# Side-chain requirements of a minibinder against the Smad7 MH2 domain

The site considered here, on the MH2 domain of rat Mothers against decapentaplegic homolog 7 (Smad7), poses a mixed chemical problem. Aromatic rings lie among lysines, backbone hydrogen-bonding groups and loops, so a partner has to cover nonpolar surface while keeping polar groups paired or exposed to water.

Target sequence: WCVVAYWEEKTRVGRLYCVQEPSLDIFYDLPQGNGFCLGQLNSDNKSQLVQKVRSKIGCGIQLTREVDGVWVYNRSSYPIFIKSATLDNPDSRTLLVHKVFPGFSIKAFDYEKAYSLQRPNDHEFMQQPWTGFTVQISFVKGWGQCYTRQFISSCPCWLEVIFNSR

Starting minibinder, 88 residues: MSRELPGGVRILVKEQIDGELIAEIFKNDKLKKSISVSDPNFVDKLERDAKKLMDNASPKDVAAVRDFAERLLEANKKFPGKGNKDNQ

This is the structural model for those sequences.
Amino acid sequence: WCVVAYWEEKTRVGRLYCVQEPSLDIFYDLPQGNGFCLGQLNSDNKSQLVQKVRSKIGCGIQLTREVDGVWVYNRSSYPIFIKSATLDNPDSRTLLVHKVFPGFSIKAFDYEKAYSLQRPNDHEFMQQPWTGFTVQISFVKGWGQCYTRQFISSCPCWLEVIFNSR
Amino acid sequence: MSRELPGGVRILVKEQIDGELIAEIFKNDKLKKSISVSDPNFVDKLERDAKKLMDNASPKDVAAVRDFAERLLEANKKFPGKGNKDNQ
């Protein structure tokens, strides 16, 4: 129901993770963790900042698919930052980056809202898997209007979650 | 961060350019209230306004809103969003 890509700044690290389970743990170091372990990936990035943020991912996050959308739970000890087309008013000109504190969740993807945003011809799209929605998640470091980093590709450790059909 | 509650109510927390957090309360996807996290009465106001919008809110649902508000205040003290300074 989605594919997860892990990035360090402008470099994609590791394989694409195809998610088939109802929930997925994405983590650096989680004993007994089951899912996408970022800590085991071979990172070529020697930046002290990237390595520092890698260690801060810790227990990471959990993605959970529900009937009406996808939730992200921040299990780590640091804030995460999320941008998604379904988090803001459809009339908004700008997608906002949302902060999620440790122990909090956010509905990162809403299936009904996504269909409304991307179906200029409803009968054709109702018969086809929808592709192209992505959710961006940065560990520890934010980006956008509130931050020095203007683009997610400047963030030390971030995820691209690519939603297919439900 | 966000929280869904009974009666089509949800709370969405947004960060402003100056790092201030604002909790927005939606009823059936329509914005009804906005309360700054720096408001000295934030917890009471969020609880009151969410309770009113939930229609016949249970004590458990009201307590959940209060818990959410108190946890948000504590997290904001630990990780203040003053622009470029969190986790540098």

All structures and binding effects described here come from computation rather than measurement.

In the starting complex, binder Met1 and Ser2 form backbone hydrogen bonds with target Lys99 and Ser105, respectively, and the binder's second helix covers target Phe101 and Phe104. Each candidate is made from, and compared with, the best design so far, called the reference.

## 1. Gly83Tyr

Against the reference, Gly83Tyr is predicted to bind slightly better. The glycine, in a binder loop, has no steady target contact, whereas tyrosine lies against target Cys146 and Tyr147 and hydrogen-bonds to the backbone of target Gln145. The added surface plausibly explains the small gain, and the mutation is carried forward.

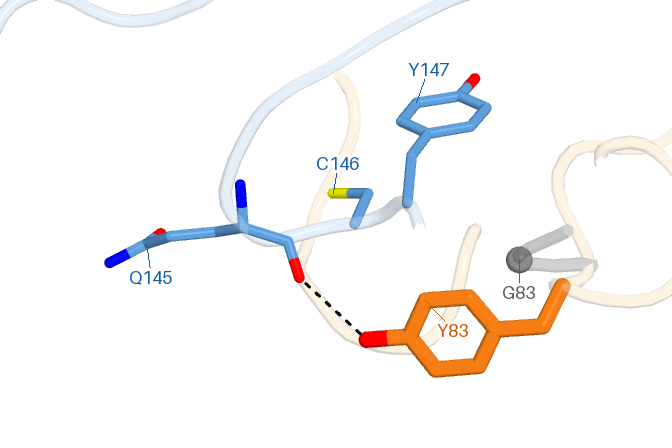
Gly83Tyr beside target Gln145, Cys146 and Tyr147, with the old residue in gray, the new side chain in orange and target residues in blue. Each close-up shows one of several predicted models, with close polar atoms joined by dashes; a bond that most other predictions lack is treated as absent in the text.

## 2. Phe79Tyr

Phe79Tyr has essentially no expected effect on affinity. In this binder loop, either ring contacts target Pro79, Phe101 and Pro102. Tyrosine gives up contact with target Tyr78 but hydrogen-bonds to the backbone of target Ser77, apparently an even exchange. The reference is unchanged.

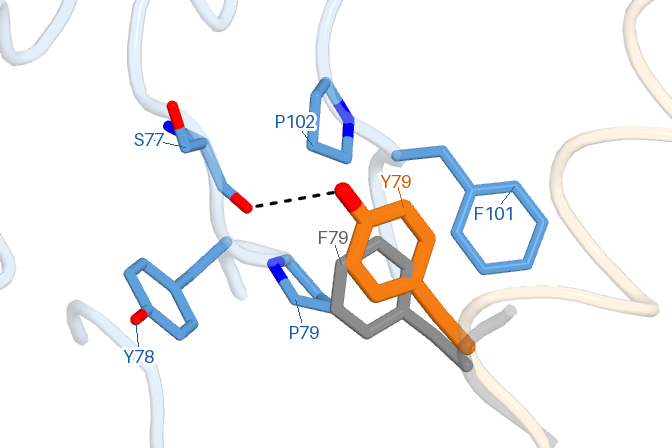
Phe79Tyr with target Ser77, Tyr78, Pro79, Phe101 and Pro102.

## 3. Phe79Ser and Tyr83Asp

Together, Phe79Ser and Tyr83Asp disfavor binding in the model. Two well-contacted aromatic loop residues become small polar ones: serine only grazes target Lys99 and Phe101, and aspartate scarcely reaches target Lys141. Lost packing is a likely cause, although neither mutation can be blamed individually. Neither is kept.

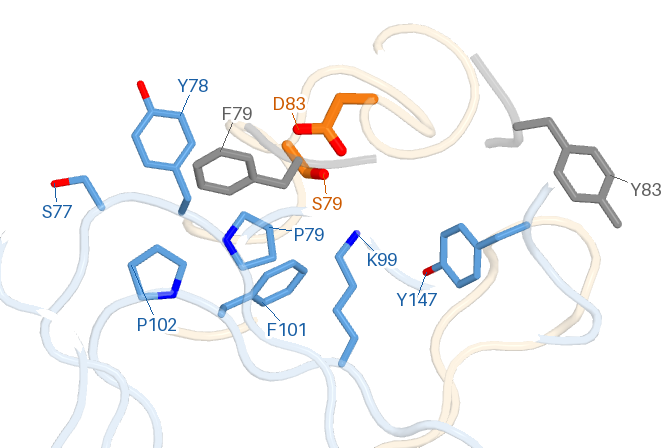
Phe79Ser and Tyr83Asp among target residues including Tyr78, Lys99, Phe101 and Tyr147.

## 4. Phe79Val

The Phe79Val candidate is computed to bind about as well as the reference. Valine keeps none of the ring's steady contacts, but binder Ile17 now meets target Cys146, and binder Asn84 hydrogen-bonds to target Lys99. Either such gains compensate, or the ring contributes less than its contacts suggest. The binder retains Phe79.

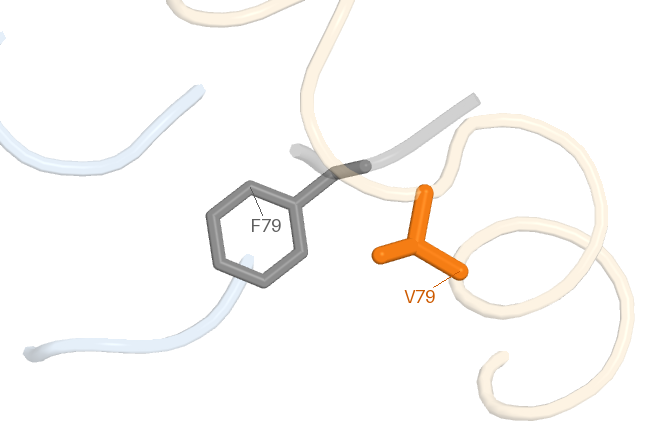
Phe79Val, with the old binder superimposed on the new pose and no target residue near enough to draw.

## 5. Arg10Glu

The predicted effect of Arg10Glu on affinity is slightly beneficial. Arginine, on the binder's second strand, holds a positive charge close to target Lys113. Glutamate makes only marginal contact with that lysine, so relief of repulsion is a likelier explanation than a new salt bridge. This candidate becomes the reference.

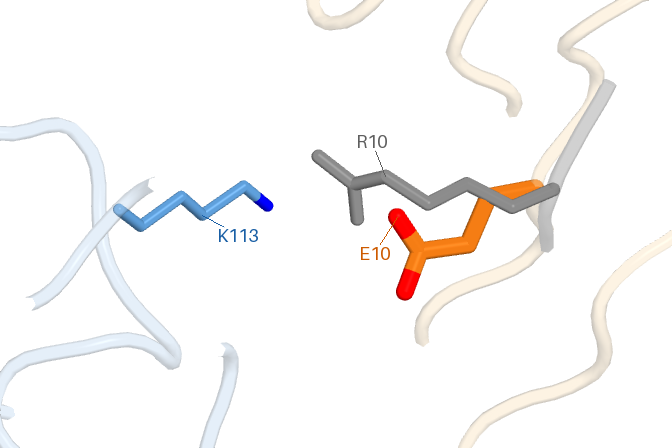
Arg10Glu near target Lys113.

## 6. Lys82Phe and Tyr83Gly

In combination, Lys82Phe and Tyr83Gly are predicted to favor binding. In the current reference, binder Lys82 has no steady partner, and binder Tyr83 now merely brushes target Tyr78. The new phenylalanine settles against target Tyr78, Pro79 and Val140, a nonpolar patch suited to a ring, while the restored glycine forms a backbone hydrogen bond with target Gly142. Binder Asn84 also gains hydrogen bonds to target Thr148.

Glycine's flexibility may let the loop seat the ring, but the two contributions are not separated. Both mutations are carried forward alongside Arg10Glu.

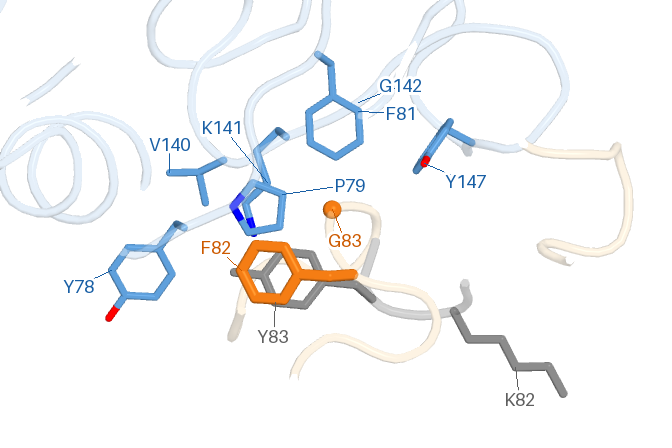
Lys82Phe and Tyr83Gly near target Tyr78, Pro79, Val140 and Gly142, with the old binder superimposed on the new pose.

## 7. Asn76Asp

Relative to the new reference, Asn76Asp is modelled to bind worse. Asparagine, on the binder's second helix, rests against target Phe101, which aspartate hardly touches. A carboxylate is costly to strip of water and probably suits this aromatic surface poorly. Binder Phe82 also loses target Tyr78 and Pro79. The mutation is dropped.

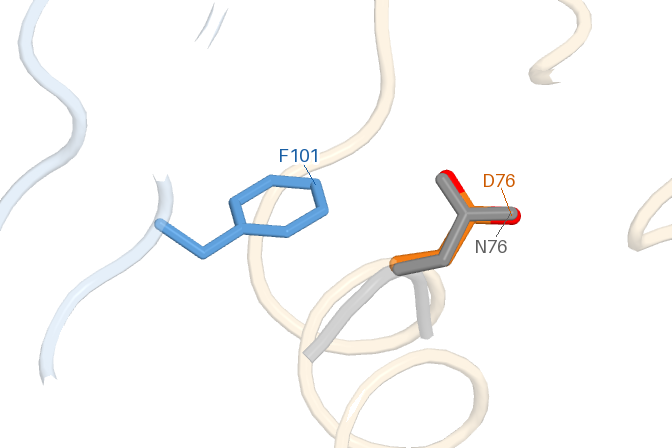
Asn76Asp beside target Phe101.

## 8. Ser2Thr

Little change in affinity is expected from Ser2Thr. On the binder's first strand, threonine preserves serine's hydrogen bonds to the backbone of target Ser105 and Lys107 and adds packing against target Trp71 and Lys107. Losses elsewhere, including the hydrogen bond between binder Met1 and target Lys99, may offset this. Serine stays.

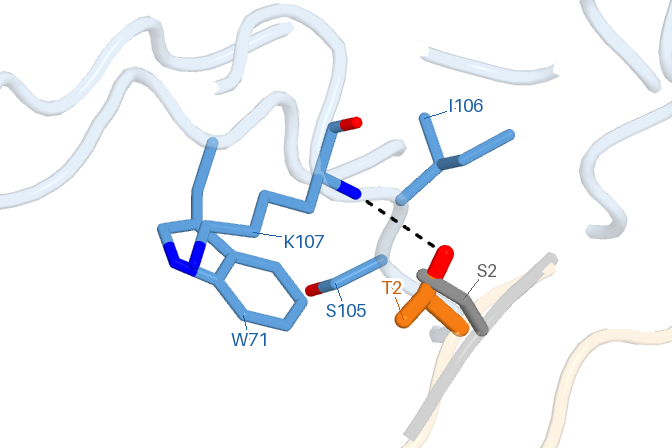
Ser2Thr with target Trp71, Ser105, Ile106 and Lys107.

## 9. Ala75Glu

Ala75Glu, in the binder's second helix, is computed to disfavor binding. Alanine contacts target Phe101, and glutamate reaches target Pro102 as well, but it brings a charge onto nonpolar surface. That cost, with the loss of binder Phe82 from target Tyr78 and Pro79, may outweigh the added contact. The reference stands.

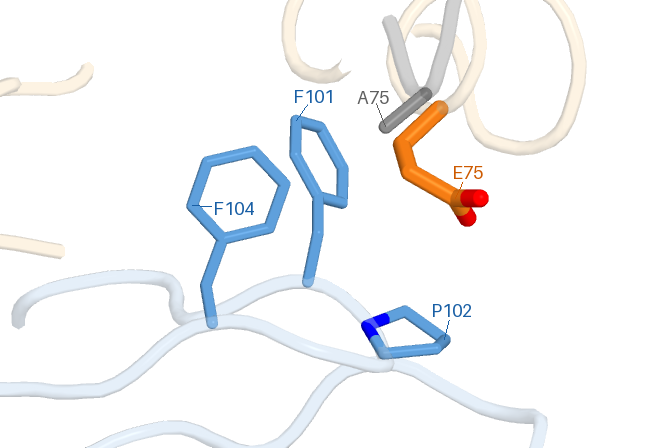
Ala75Glu with target Phe101, Pro102 and Phe104.

## 10. Glu4Gln

The predicted binding of Glu4Gln is roughly equivalent to that of the reference. Both side chains extend from the binder's first strand onto target Trp71. Removing the charge sacrifices a salt bridge with target Lys107 but also ends a like-charge approach to target Asp68, and these effects may cancel. Glutamate is retained.

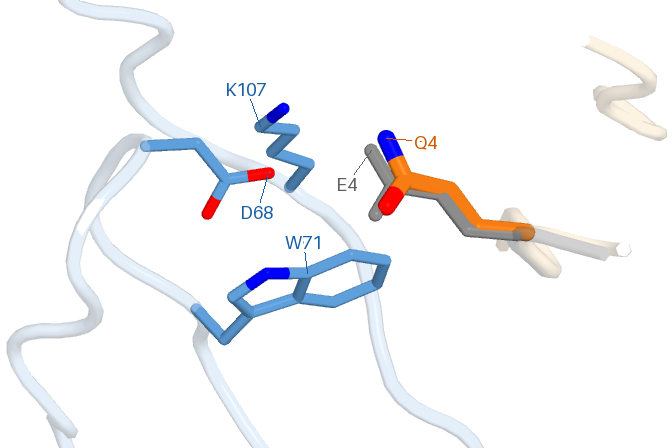
Glu4Gln with target Asp68, Trp71 and Lys107.

## 11. Leu72Tyr

The expected effect of Leu72Tyr on affinity is strongly detrimental. Both residues contact target Phe101 and Phe104 from the binder's second helix, so the local contacts alone do not explain the result. The bulkier ring may disturb the fit nearby, since binder Met1 and Ser2 lose hydrogen bonds to target Lys99 and Lys107, respectively. Leucine stays.

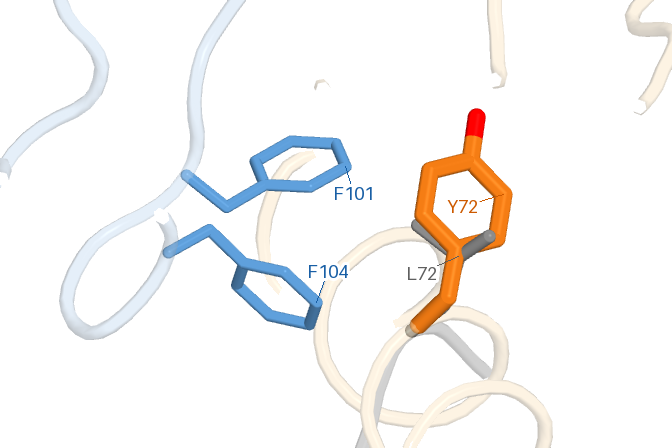
Leu72Tyr against target Phe101 and Phe104.

## 12. Asn84Thr

Asn84Thr, in the binder's C-terminal loop, disfavors binding in the model. Threonine still touches target Tyr147 but lacks asparagine's hydrogen bonds to target Thr148. Binder Phe82 also leaves target Tyr78, Pro79 and Val140, suggesting that the amide helps position the loop. The mutation is not kept.

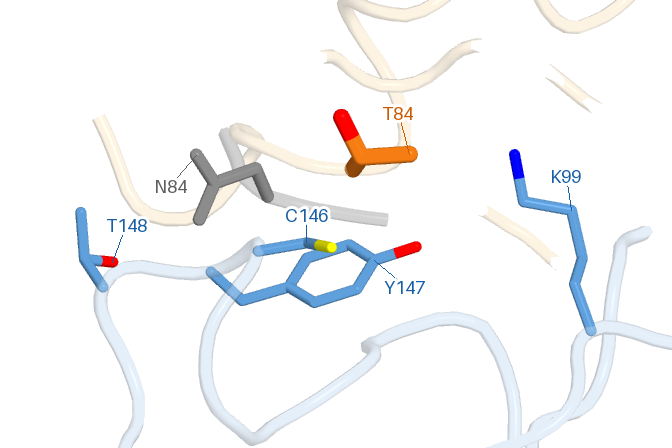
Asn84Thr with target Lys99, Cys146, Tyr147 and Thr148.

## 13. Met1Glu and Ser2Ile

The candidate carrying Met1Glu and Ser2Ile is predicted to bind far worse than the reference. Methionine's packing against target Val100, Phe101 and Phe104 disappears, and the pose shifts. Glutamate takes over serine's hydrogen bonds to target Ser105 and Lys107, leaving isoleucine without a steady partner. The binder's first strand appears to slip by one residue, though neither mutation is tested alone. Both are discarded.

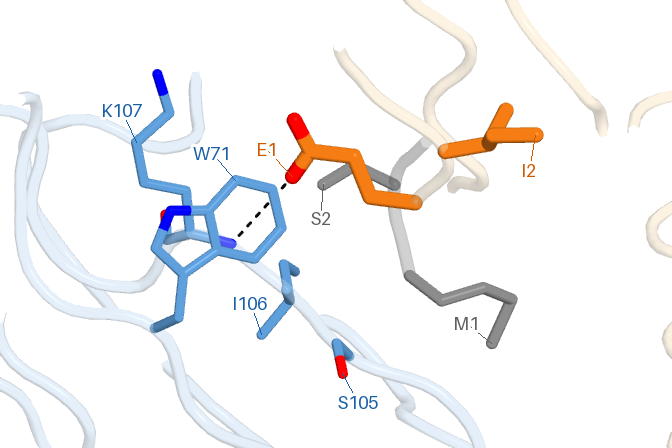
Met1Glu and Ser2Ile near target Trp71, Ser105, Ile106 and Lys107, with the old binder superimposed on the new pose.

## 14. Ile17Met

Ile17Met has a detrimental effect on computed affinity. From a binder loop, methionine packs against target Gln145 and Cys146, which isoleucine only skims. However, binder Phe82 moves from target Tyr78, Pro79 and Val140 to target Cys146, so the local gain may cost a more valuable contact. The reference is unchanged.

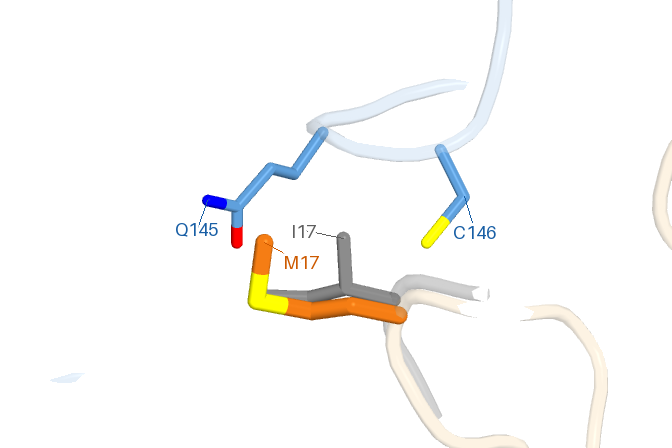
Ile17Met beside target Gln145 and Cys146.

## 15. Leu12Gln and Gly83Asp

Leu12Gln and Gly83Asp together are predicted to disfavor binding strongly. On the binder's second strand, leucine's packing against target His98 gives way to a glancing contact with target Leu87. In the loop, aspartate gains contact with target Tyr147 and a salt bridge with target Arg149 but loses glycine's backbone hydrogen bond to target Gly142. Either mutation or both could be responsible, and neither is adopted.

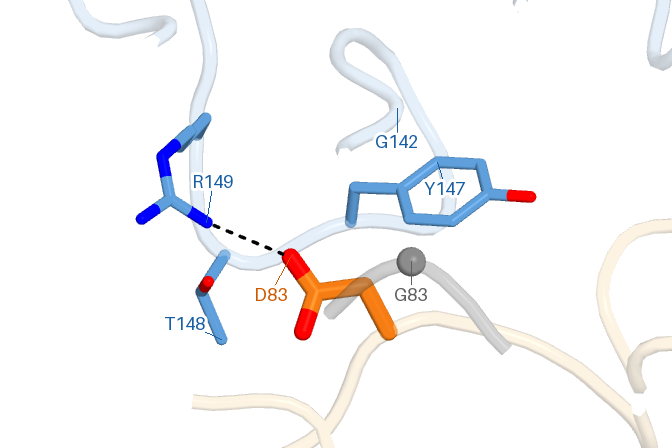
Gly83Asp near target Gly142, Tyr147, Thr148 and Arg149, with the old binder superimposed on the new pose.

## The final design and the target's preferences

The best design overall is candidate 6: MSRELPGGVEILVKEQIDGELIAEIFKNDKLKKSISVSDPNFVDKLERDAKKLMDNASPKDVAAVRDFAERLLEANKKFPGFGNKDNQ

It differs from the start only by Arg10Glu and Lys82Phe, because binder position 83 returns to glycine. It is predicted to bind far better than the starting design, and its interface is modelled with confidence.

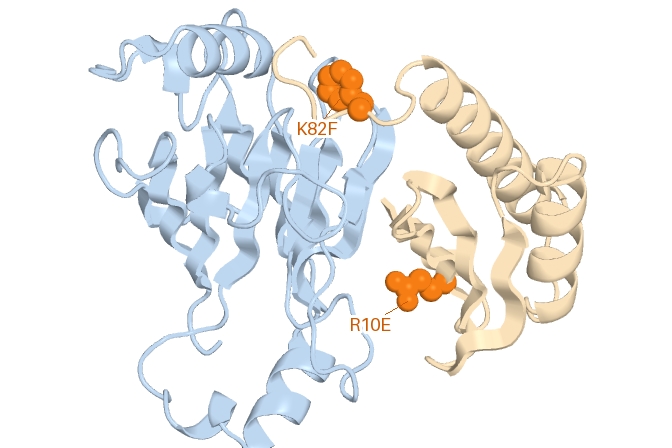
The final complex, with the target in pale blue, the binder in pale orange and side chains that differ from the start as orange spheres.

The predictions favor a close, uncharged cover over target Phe101 and Phe104: leucine at binder position 72, alanine at 75 and a neutral amide at 76. Binder Met1 joins this cluster, while serine or threonine at position 2 maintains backbone pairing with the target strand.

They also favor a binder loop that combines an aromatic ring at 82, glycine at 83 and a hydrogen-bonding asparagine at 84. The ring lies on target Tyr78, Pro79 and Val140, and several poorer candidates lose some or all of these contacts. Near target Lys113, glutamate is slightly preferred to arginine at binder position 10. Binder position 79 tolerates tyrosine or valine, and position 4 tolerates glutamine.

The models argue against acidic side chains beside target Phe101, tyrosine at binder position 72, and mutations that shift the first strand or unseat the loop, even when they add a contact locally.